The starting design is a 65-residue minibinder that lays its first strand along a strand of a bacterial acyl-CoA thioesterase and rests its second helix on the neighbouring surface.

Target sequence: MPRIYQHQFFVPDNAIDENGHVNNIEYVKWMQDIAVMHSQAQGFGSKEYKELGVTWVVHSHKITYSSPAFTGDQITALTWVATLGRSQSLRKYKFIRAKDSKTLATAETNWVFINTKSNRPCAIHESVASAFQLVPESEEP

Starting binder: QNYPGLTFTIILNPDGKEFEITADSLQELEKKIRESYEELKKKYSPEFAKEILQIMMALYKSMVQ

Predicted starting complex, target first:
Amino acid sequence: MPRIYQHQFFVPDNAIDENGHVNNIEYVKWMQDIAVMHSQAQGFGSKEYKELGVTWVVHSHKITYSSPAFTGDQITALTWVATLGRSQSLRKYKFIRAKDSKTLATAETNWVFINTKSNRPCAIHESVASAFQLVPESEEP
Amino acid sequence: QNYPGLTFTIILNPDGKEFEITADSLQELEKKIRESYEELKKKYSPEFAKEILQIMMALYKSMVQ
């Protein structure tokens, strides 16, 4: 299982604004989608988290928009886990246009691990922590 | 251990403009997003302010799920 999860897709027509540009709000949806895909690929989807009595909750987002995307572009979306603390995890994202390797956007999400019974932060379970290989900053794409 | 307040940061390159909101609750965060819209309308334009508002509201909705 690769440490960096990759998903390629063509910009859907419904993501395009009146000017022929991808609406920047779409990156927020794409971030959520690829984070879920990565966790599912590592064996932790909604069912697995529910069985453990835990969930991940967003604490912060940071998005950097670098270049516009257009109708017909193919996007390579990348995501990886940069850090795992006691109850927090930093996830990073990169969105690249496939044909010219131009960086379109980068992002970060800080996730907090929550016990669903107490609704309070809790220590990340060992099974969850061991499912992800971390990517240090020096090895980021 | 203290957790920082809820935070959104949007950076627009190449000029490096940064828009950051931090709040102690979801209610405060929504209020600050709407206040930033009025400030951005005055400083830039209604069209730009709407774009930033839409992004921030999408980020906000991701937290309430």

Binder residues T7, T9, I11 and N13 form backbone hydrogen bonds along the target strand from H59 to Y65. On the binder's helix, I55, A58 and L59 cover a largely hydrophobic patch that includes target I25, V28 and I63. Every structure and binding outcome here is computed, with nothing measured. Each variant makes swaps in the parent, meaning the best binder so far.

## Variant 1

Binder L59, in the second helix, packs against target V28, H61 and I63. What is the verdict on L to F at position 59?

Beneficial, by prediction, and this becomes the parent. F59 keeps those partners and also reaches target M31, so the larger ring may fill the patch better in this pose.

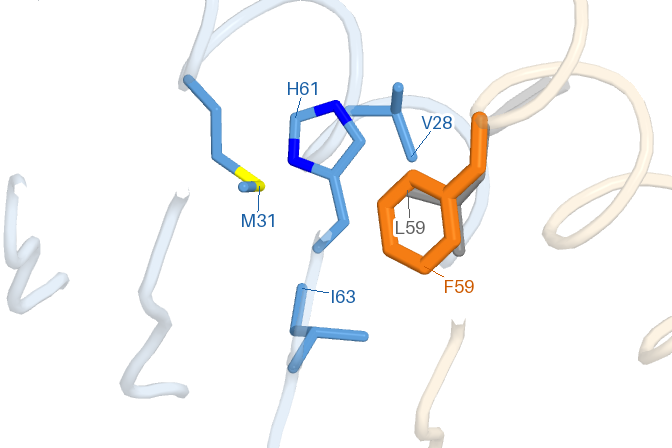
L to F at position 59, with the old side chain gray, the new one orange, and target V28, M31, H61 and I63 blue. Throughout, dashed lines are the polar contacts of just the one model drawn; the text follows the consensus of the predictions, so the two can differ.

## Variant 2

Binder L6, in the opening loop, leans on target H59. Is L to M at position 6 likely to hurt the interaction?

No, it should actually help, and the swap is kept. M6 touches target V112 as well as H59, and the pose shifts. Binder Y3 now meets target V57, I114 and N119, while T7 and F8 let go of target H61, and T9 of target K62. Flexible methionine may let the loop settle onto this additional surface.

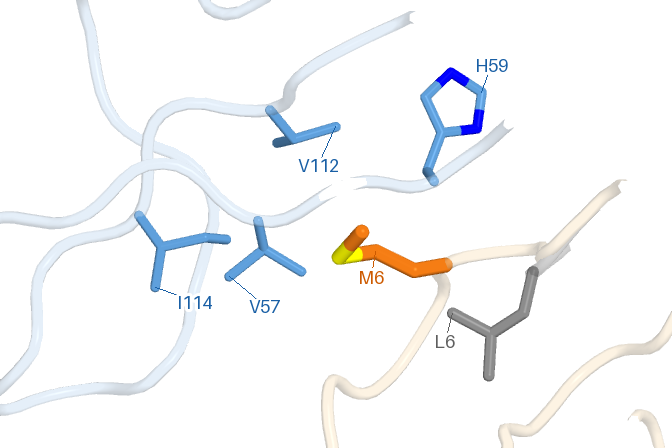
L to M at position 6 near target V57, H59, V112 and I114, with the old binder overlaid on the new pose.

## Variant 3

Binder I55 touches target N24, I25 and Y65, a helical turn from F59. Does pairing I to L at position 55 with F to L at position 59 help or harm binding?

Neither, in the prediction, so the parent stays. L55 keeps the same partners, while L59 loses target M31 and I63. Leucine probably preserves enough hydrophobic cover.

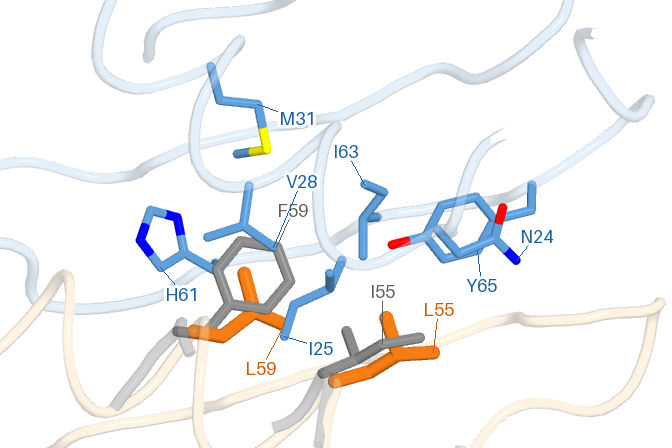
I to L at position 55 and F to L at position 59, near target N24, I25, V28, M31 and Y65.

## Variant 4

Binder N13 pairs with the backbone of target I63 and Y65 and touches T64; E18, on the binder's second strand, forms a salt bridge with target K62. Do N to A at position 13 and E to H at position 18 raise affinity?

No, predicted affinity is about unchanged, and neither is kept. A13 retains its contacts, since backbone pairing needs no side-chain amide. H18 has no lasting contact, suggesting that the salt bridge is dispensable.

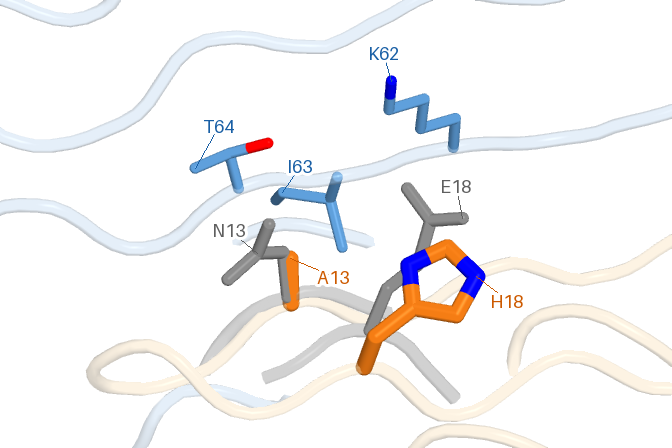
N to A at position 13 and E to H at position 18, near target K62, I63 and T64.

## Variant 5

Binder E47, in the second helix, has no regular target partner. How should E to K at position 47 rank against the parent?

Level in predicted binding, so the parent stands. K47 also stays clear of the target, which probably explains why reversing the charge matters little, although binder F8 loses touch with target H59.

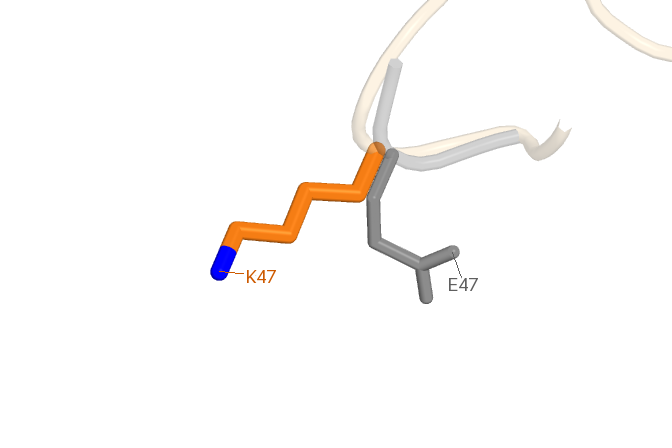
E to K at position 47, with no target residue near enough to draw.

## Variant 6

Binder F59 sits among target V28, M31, H61 and I63. Would you expect F to L at position 59, on its own, to destabilise the complex?

No, stability likely stays the same, and the parent keeps F59. Leucine gives up target M31, while binder L12 gains target I63. The ring's earlier advantage may depend on the pose, which has since shifted.

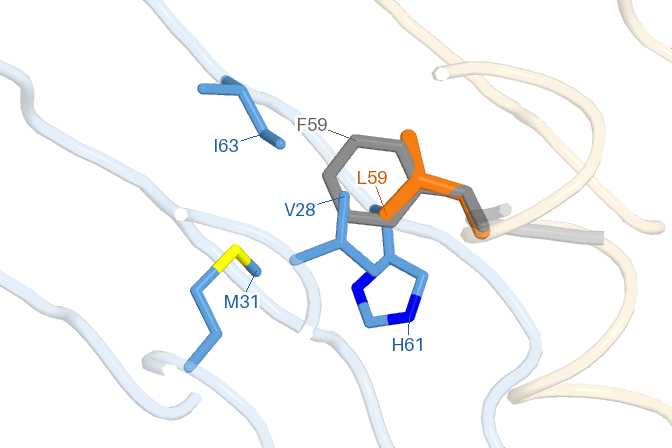
F to L at position 59, beside target V28, M31, H61 and I63.

## Variant 7

Binder F59 covers the hydrophobic patch, and nearby M63 rests against target V58, S60 and H61. What is the verdict on F to D at position 59 with M to Y at position 63?

Severely detrimental, by prediction, and the pair is dropped. No reliable pose emerges, so new contacts cannot be read. Burying a charged aspartate is a plausible cause, though the bulkier tyrosine may contribute.

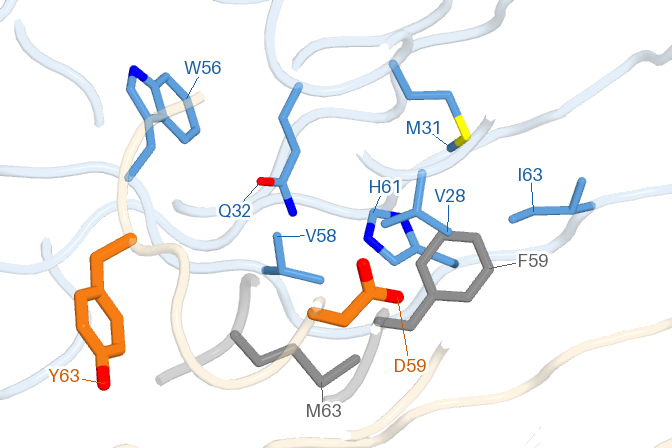
F to D at position 59 and M to Y at position 63, with target V28, M31, V58, H61 and I63.

## Variant 8

Binder I10, in the pairing strand, only grazes target H61. Is I to G at position 10 likely to hurt the interaction?

Yes, it likely hurts a great deal, so I10 stays. G10 brushes target I63 in a shifted pose. The strand's hydrogen bonds rearrange, and binder Y3 and M6 lose target V57 and V112, respectively. Glycine probably loosens a strand that branched isoleucine helps hold in shape.

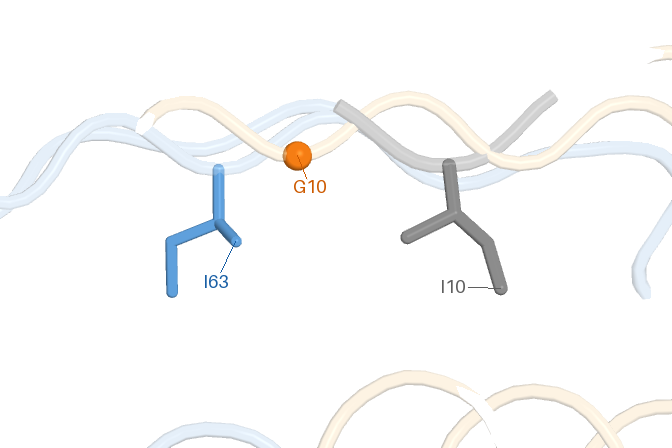
I to G at position 10 near target I63, with the old binder overlaid on the new pose.

## Variant 9

Binder A58 touches target I25 and V28, next to F59 on the patch. Does A to V at position 58 with F to H at position 59 help or harm?

It harms predicted binding greatly and is discarded. The valine keeps alanine's partners, but the histidine misses target I63, and binder F8 leaves target H59. A polar ring may suit this greasy site poorly, though neither swap is tested alone.

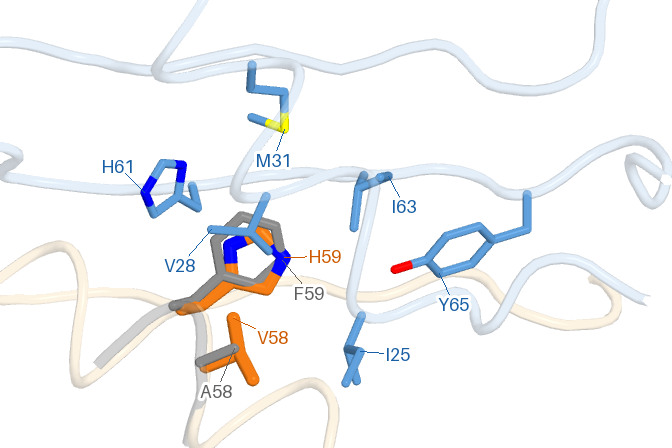
A to V at position 58 and F to H at position 59, near target I25, V28, M31, H61 and I63.

## Variant 10

In the binder's helix, Q54 skims target I25, while F59 occupies the patch. Do Q to D at position 54 and F to L at position 59 bring a gain in affinity?

No, computed affinity holds about steady, and the parent remains. D54 still only skims target I25; L59 loses target M31, and binder L12 gains target I63. Charge seems tolerable at the rim of the patch.

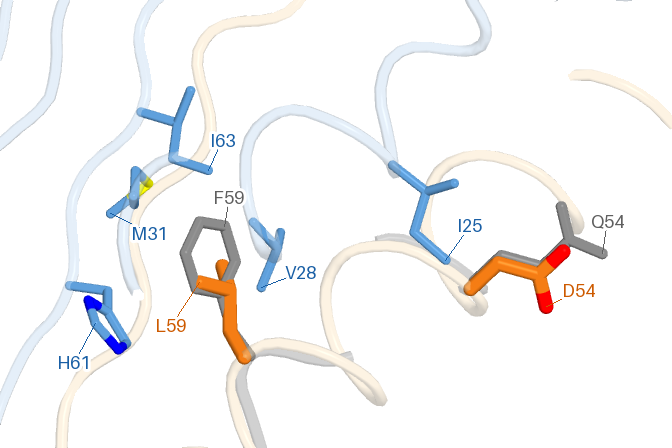
Q to D at position 54 and F to L at position 59, near target I25, V28, M31, H61 and I63.

## Variant 11

Binder S62, late in the helix, touches target Q32 and hydrogen bonds to H61. Where should S to N at position 62 rank?

Alongside the parent in predicted binding, so it is not adopted. N62 hydrogen bonds to target Q32 instead, and binder F8 loses target H59. The new polar contact may offset the old.

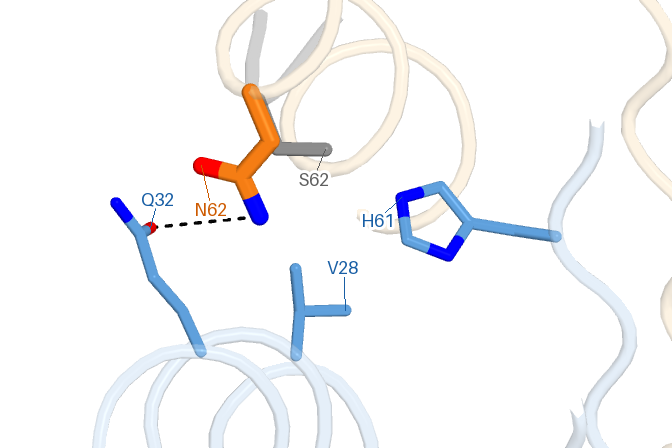
S to N at position 62, beside target V28, Q32 and H61.

## Variant 12

Binder E18 pairs its charge with target K62. Would E to S at position 18 destabilise the complex?

No, modelled stability is much the same, and the parent is retained. The salt bridge disappears and binder F8 leaves target H59, while binder N13 gains a hydrogen bond to target T64. The bridge probably adds little, as is common where water competes for charges.

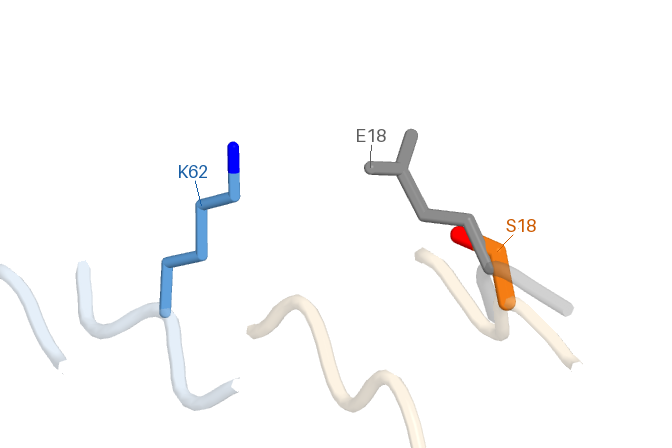
E to S at position 18, beside target K62.

## Variant 13

Binder N13 lies along target I63, T64 and Y65, and binder A58 faces target I25 and V28. What is the verdict on N to V at position 13 with A to W at position 58?

Neutral, by prediction, and neither carries forward. V13 preserves the pairing. W58 adds target K29, while binder S62 loses its packing against target Q32. There seems to be room for tryptophan, with no evident net benefit.

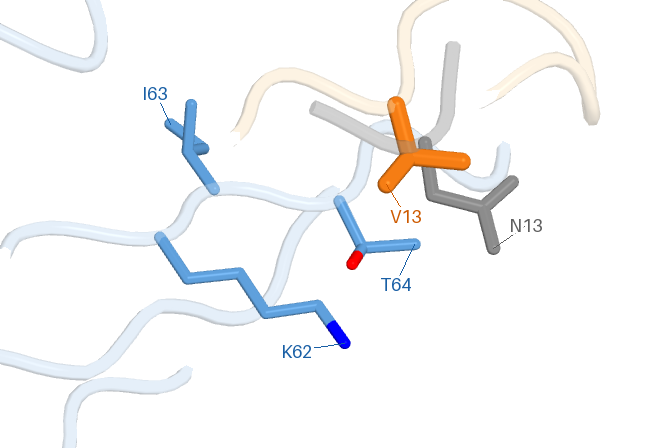
N to V at position 13, beside target K62, I63 and T64.

## Variant 14

Binder N13 bonds through its backbone to target I63 and Y65. Is N to Y at position 13 likely to hurt the interaction?

Yes, it is expected to hurt badly, so N13 stays. Y13 keeps target T64 and Y65 but loses the bond to I63. The pose shifts: binder Y3, M6 and T7 lose contacts with target N119, V112 and H59, respectively, though binder P4 gains a bond to that histidine. Since alanine and valine are tolerated, tyrosine may simply be too large.

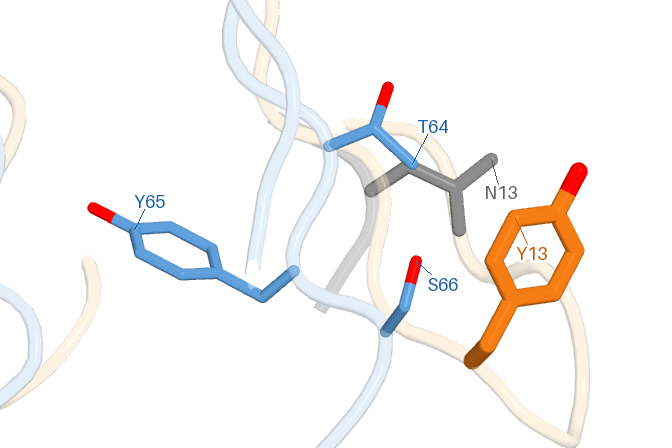
N to Y at position 13 near target T64, Y65 and S66, with the old binder overlaid on the new pose.

## Variant 15

Binder I11 pairs with target H61 and I63 and touches K62, while binder P14 hardly reaches target Y65. Does I to W at position 11 with P to L at position 14 help or harm?

It helps predicted binding, giving a new parent. W11 adds packing against target I63, and L14 settles on target Y65, although binder F8 and A58 lose target H59 and I25, respectively. Added hydrophobic contact or freeing the strand of proline could explain the gain; this variant cannot separate the swaps.

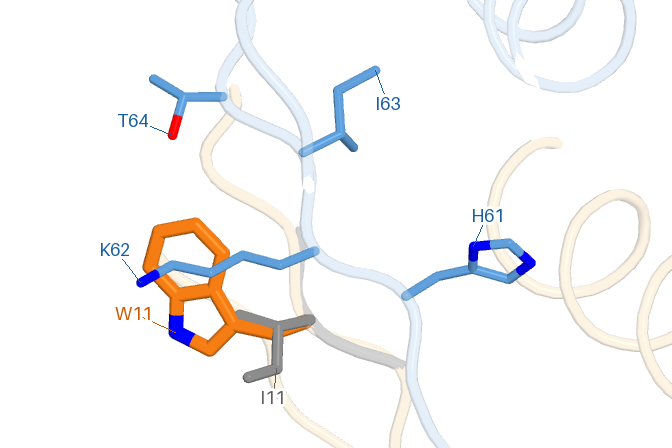
I to W at position 11, beside target H61, K62, I63 and T64.

## Variant 16

Binder W11 rests on target K62 and I63, and F59 on the adjoining patch. Would W to I at position 11 with F to L at position 59 destabilise the complex?

No, stability likely holds, and the parent stays. Both side chains lose target I63, L59 also loses target M31, and binder M6 leaves target H59. Binder L12 and N13 gain contacts with target Y65 and T64, perhaps compensating. With L14 still present, tryptophan appears optional.

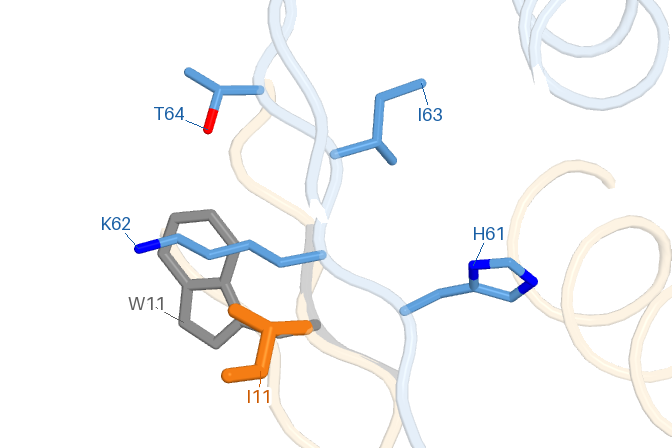
W to I at position 11, beside target H61, K62, I63 and T64.

## Variant 17

Binder N2, in the loop, brushes target N119, while W11 lies over target K62 and I63. Do N to T at position 2 and W to D at position 11 improve affinity?

No, predicted affinity is essentially unchanged, as is the parent. T2 remains marginal. D11 stops packing against target I63 but keeps the backbone bonds and target K62, whose positive charge may help accommodate it.

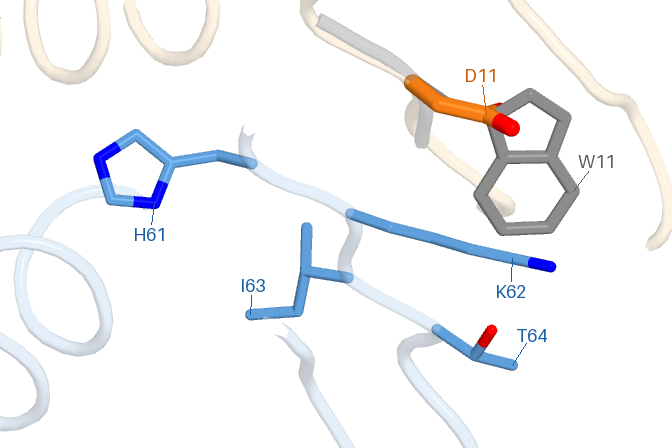
W to D at position 11, beside target H61, K62, I63 and T64.

## Variant 18

Binder T9 pairs with target H59 and H61, and binder L12 lightly touches target I63. How should T to S at position 9 with L to P at position 12 rank?

Far below the parent in predicted binding, so it is set aside. Both positions keep their contacts, and binder W11 merely loses packing against target I63, which hardly explains the drop. Proline, with its constrained backbone and missing amide hydrogen, may disrupt the strand, though serine could share the blame.

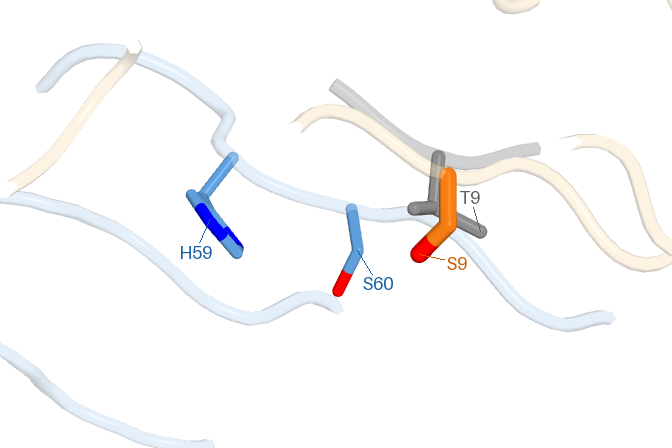
T to S at position 9, beside target H59 and S60.

## Variant 19

Binder Q65, at the chain's tip, just grazes target Q32. What is the verdict on Q to N at position 65?

Neutral, by prediction, and the parent stands. The shorter N65 finds no steady partner, but there was probably little to lose.

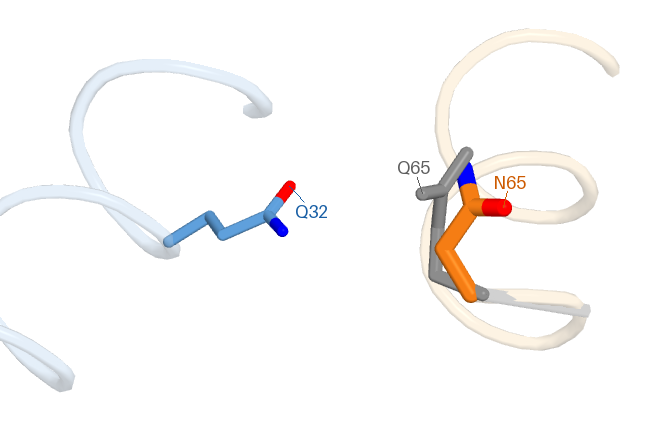
Q to N at position 65, near target Q32.

## What the predictions favor

The best design is variant 15: QNYPGMTFTIWLNLDGKEFEITADSLQELEKKIRESYEELKKKYSPEFAKEILQIMMAFYKSMVQ

It carries M6, W11, L14 and F59, has a confidently modelled interface, and ranks far above the start in predicted binding.

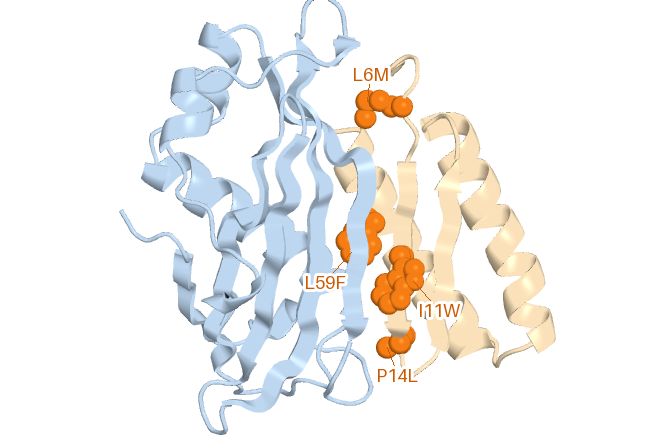
The whole final complex, with the target pale blue, the binder pale orange, and side chains that differ from the start as orange spheres.

The predictions favor a regular binder strand whose positions 9, 11 and 13 pair with the target backbone from H59 to Y65. Position 11 accepts varied side chains, whereas 13 suits small or medium ones. Leucine at 14, against target Y65, looks useful, although it is never tested alone. In the binder's loop, methionine at 6 is favored, in a pose that puts Y3 against target V57, I114 and N119.

On the binder's helix, hydrophobic residues at 55, 58, 59 and 63 cover the surface around target V28 and the adjacent strand. Phenylalanine or leucine serves at 59, while a small polar residue at 62 supplies a hydrogen bond. Binder positions 2, 18, 47, 54 and 65 tolerate the changes tried.

The clearest things to avoid are glycine at binder position 10 and tyrosine at 13. Paired swaps also argue against proline at 12 and a charged or polar side chain at 59.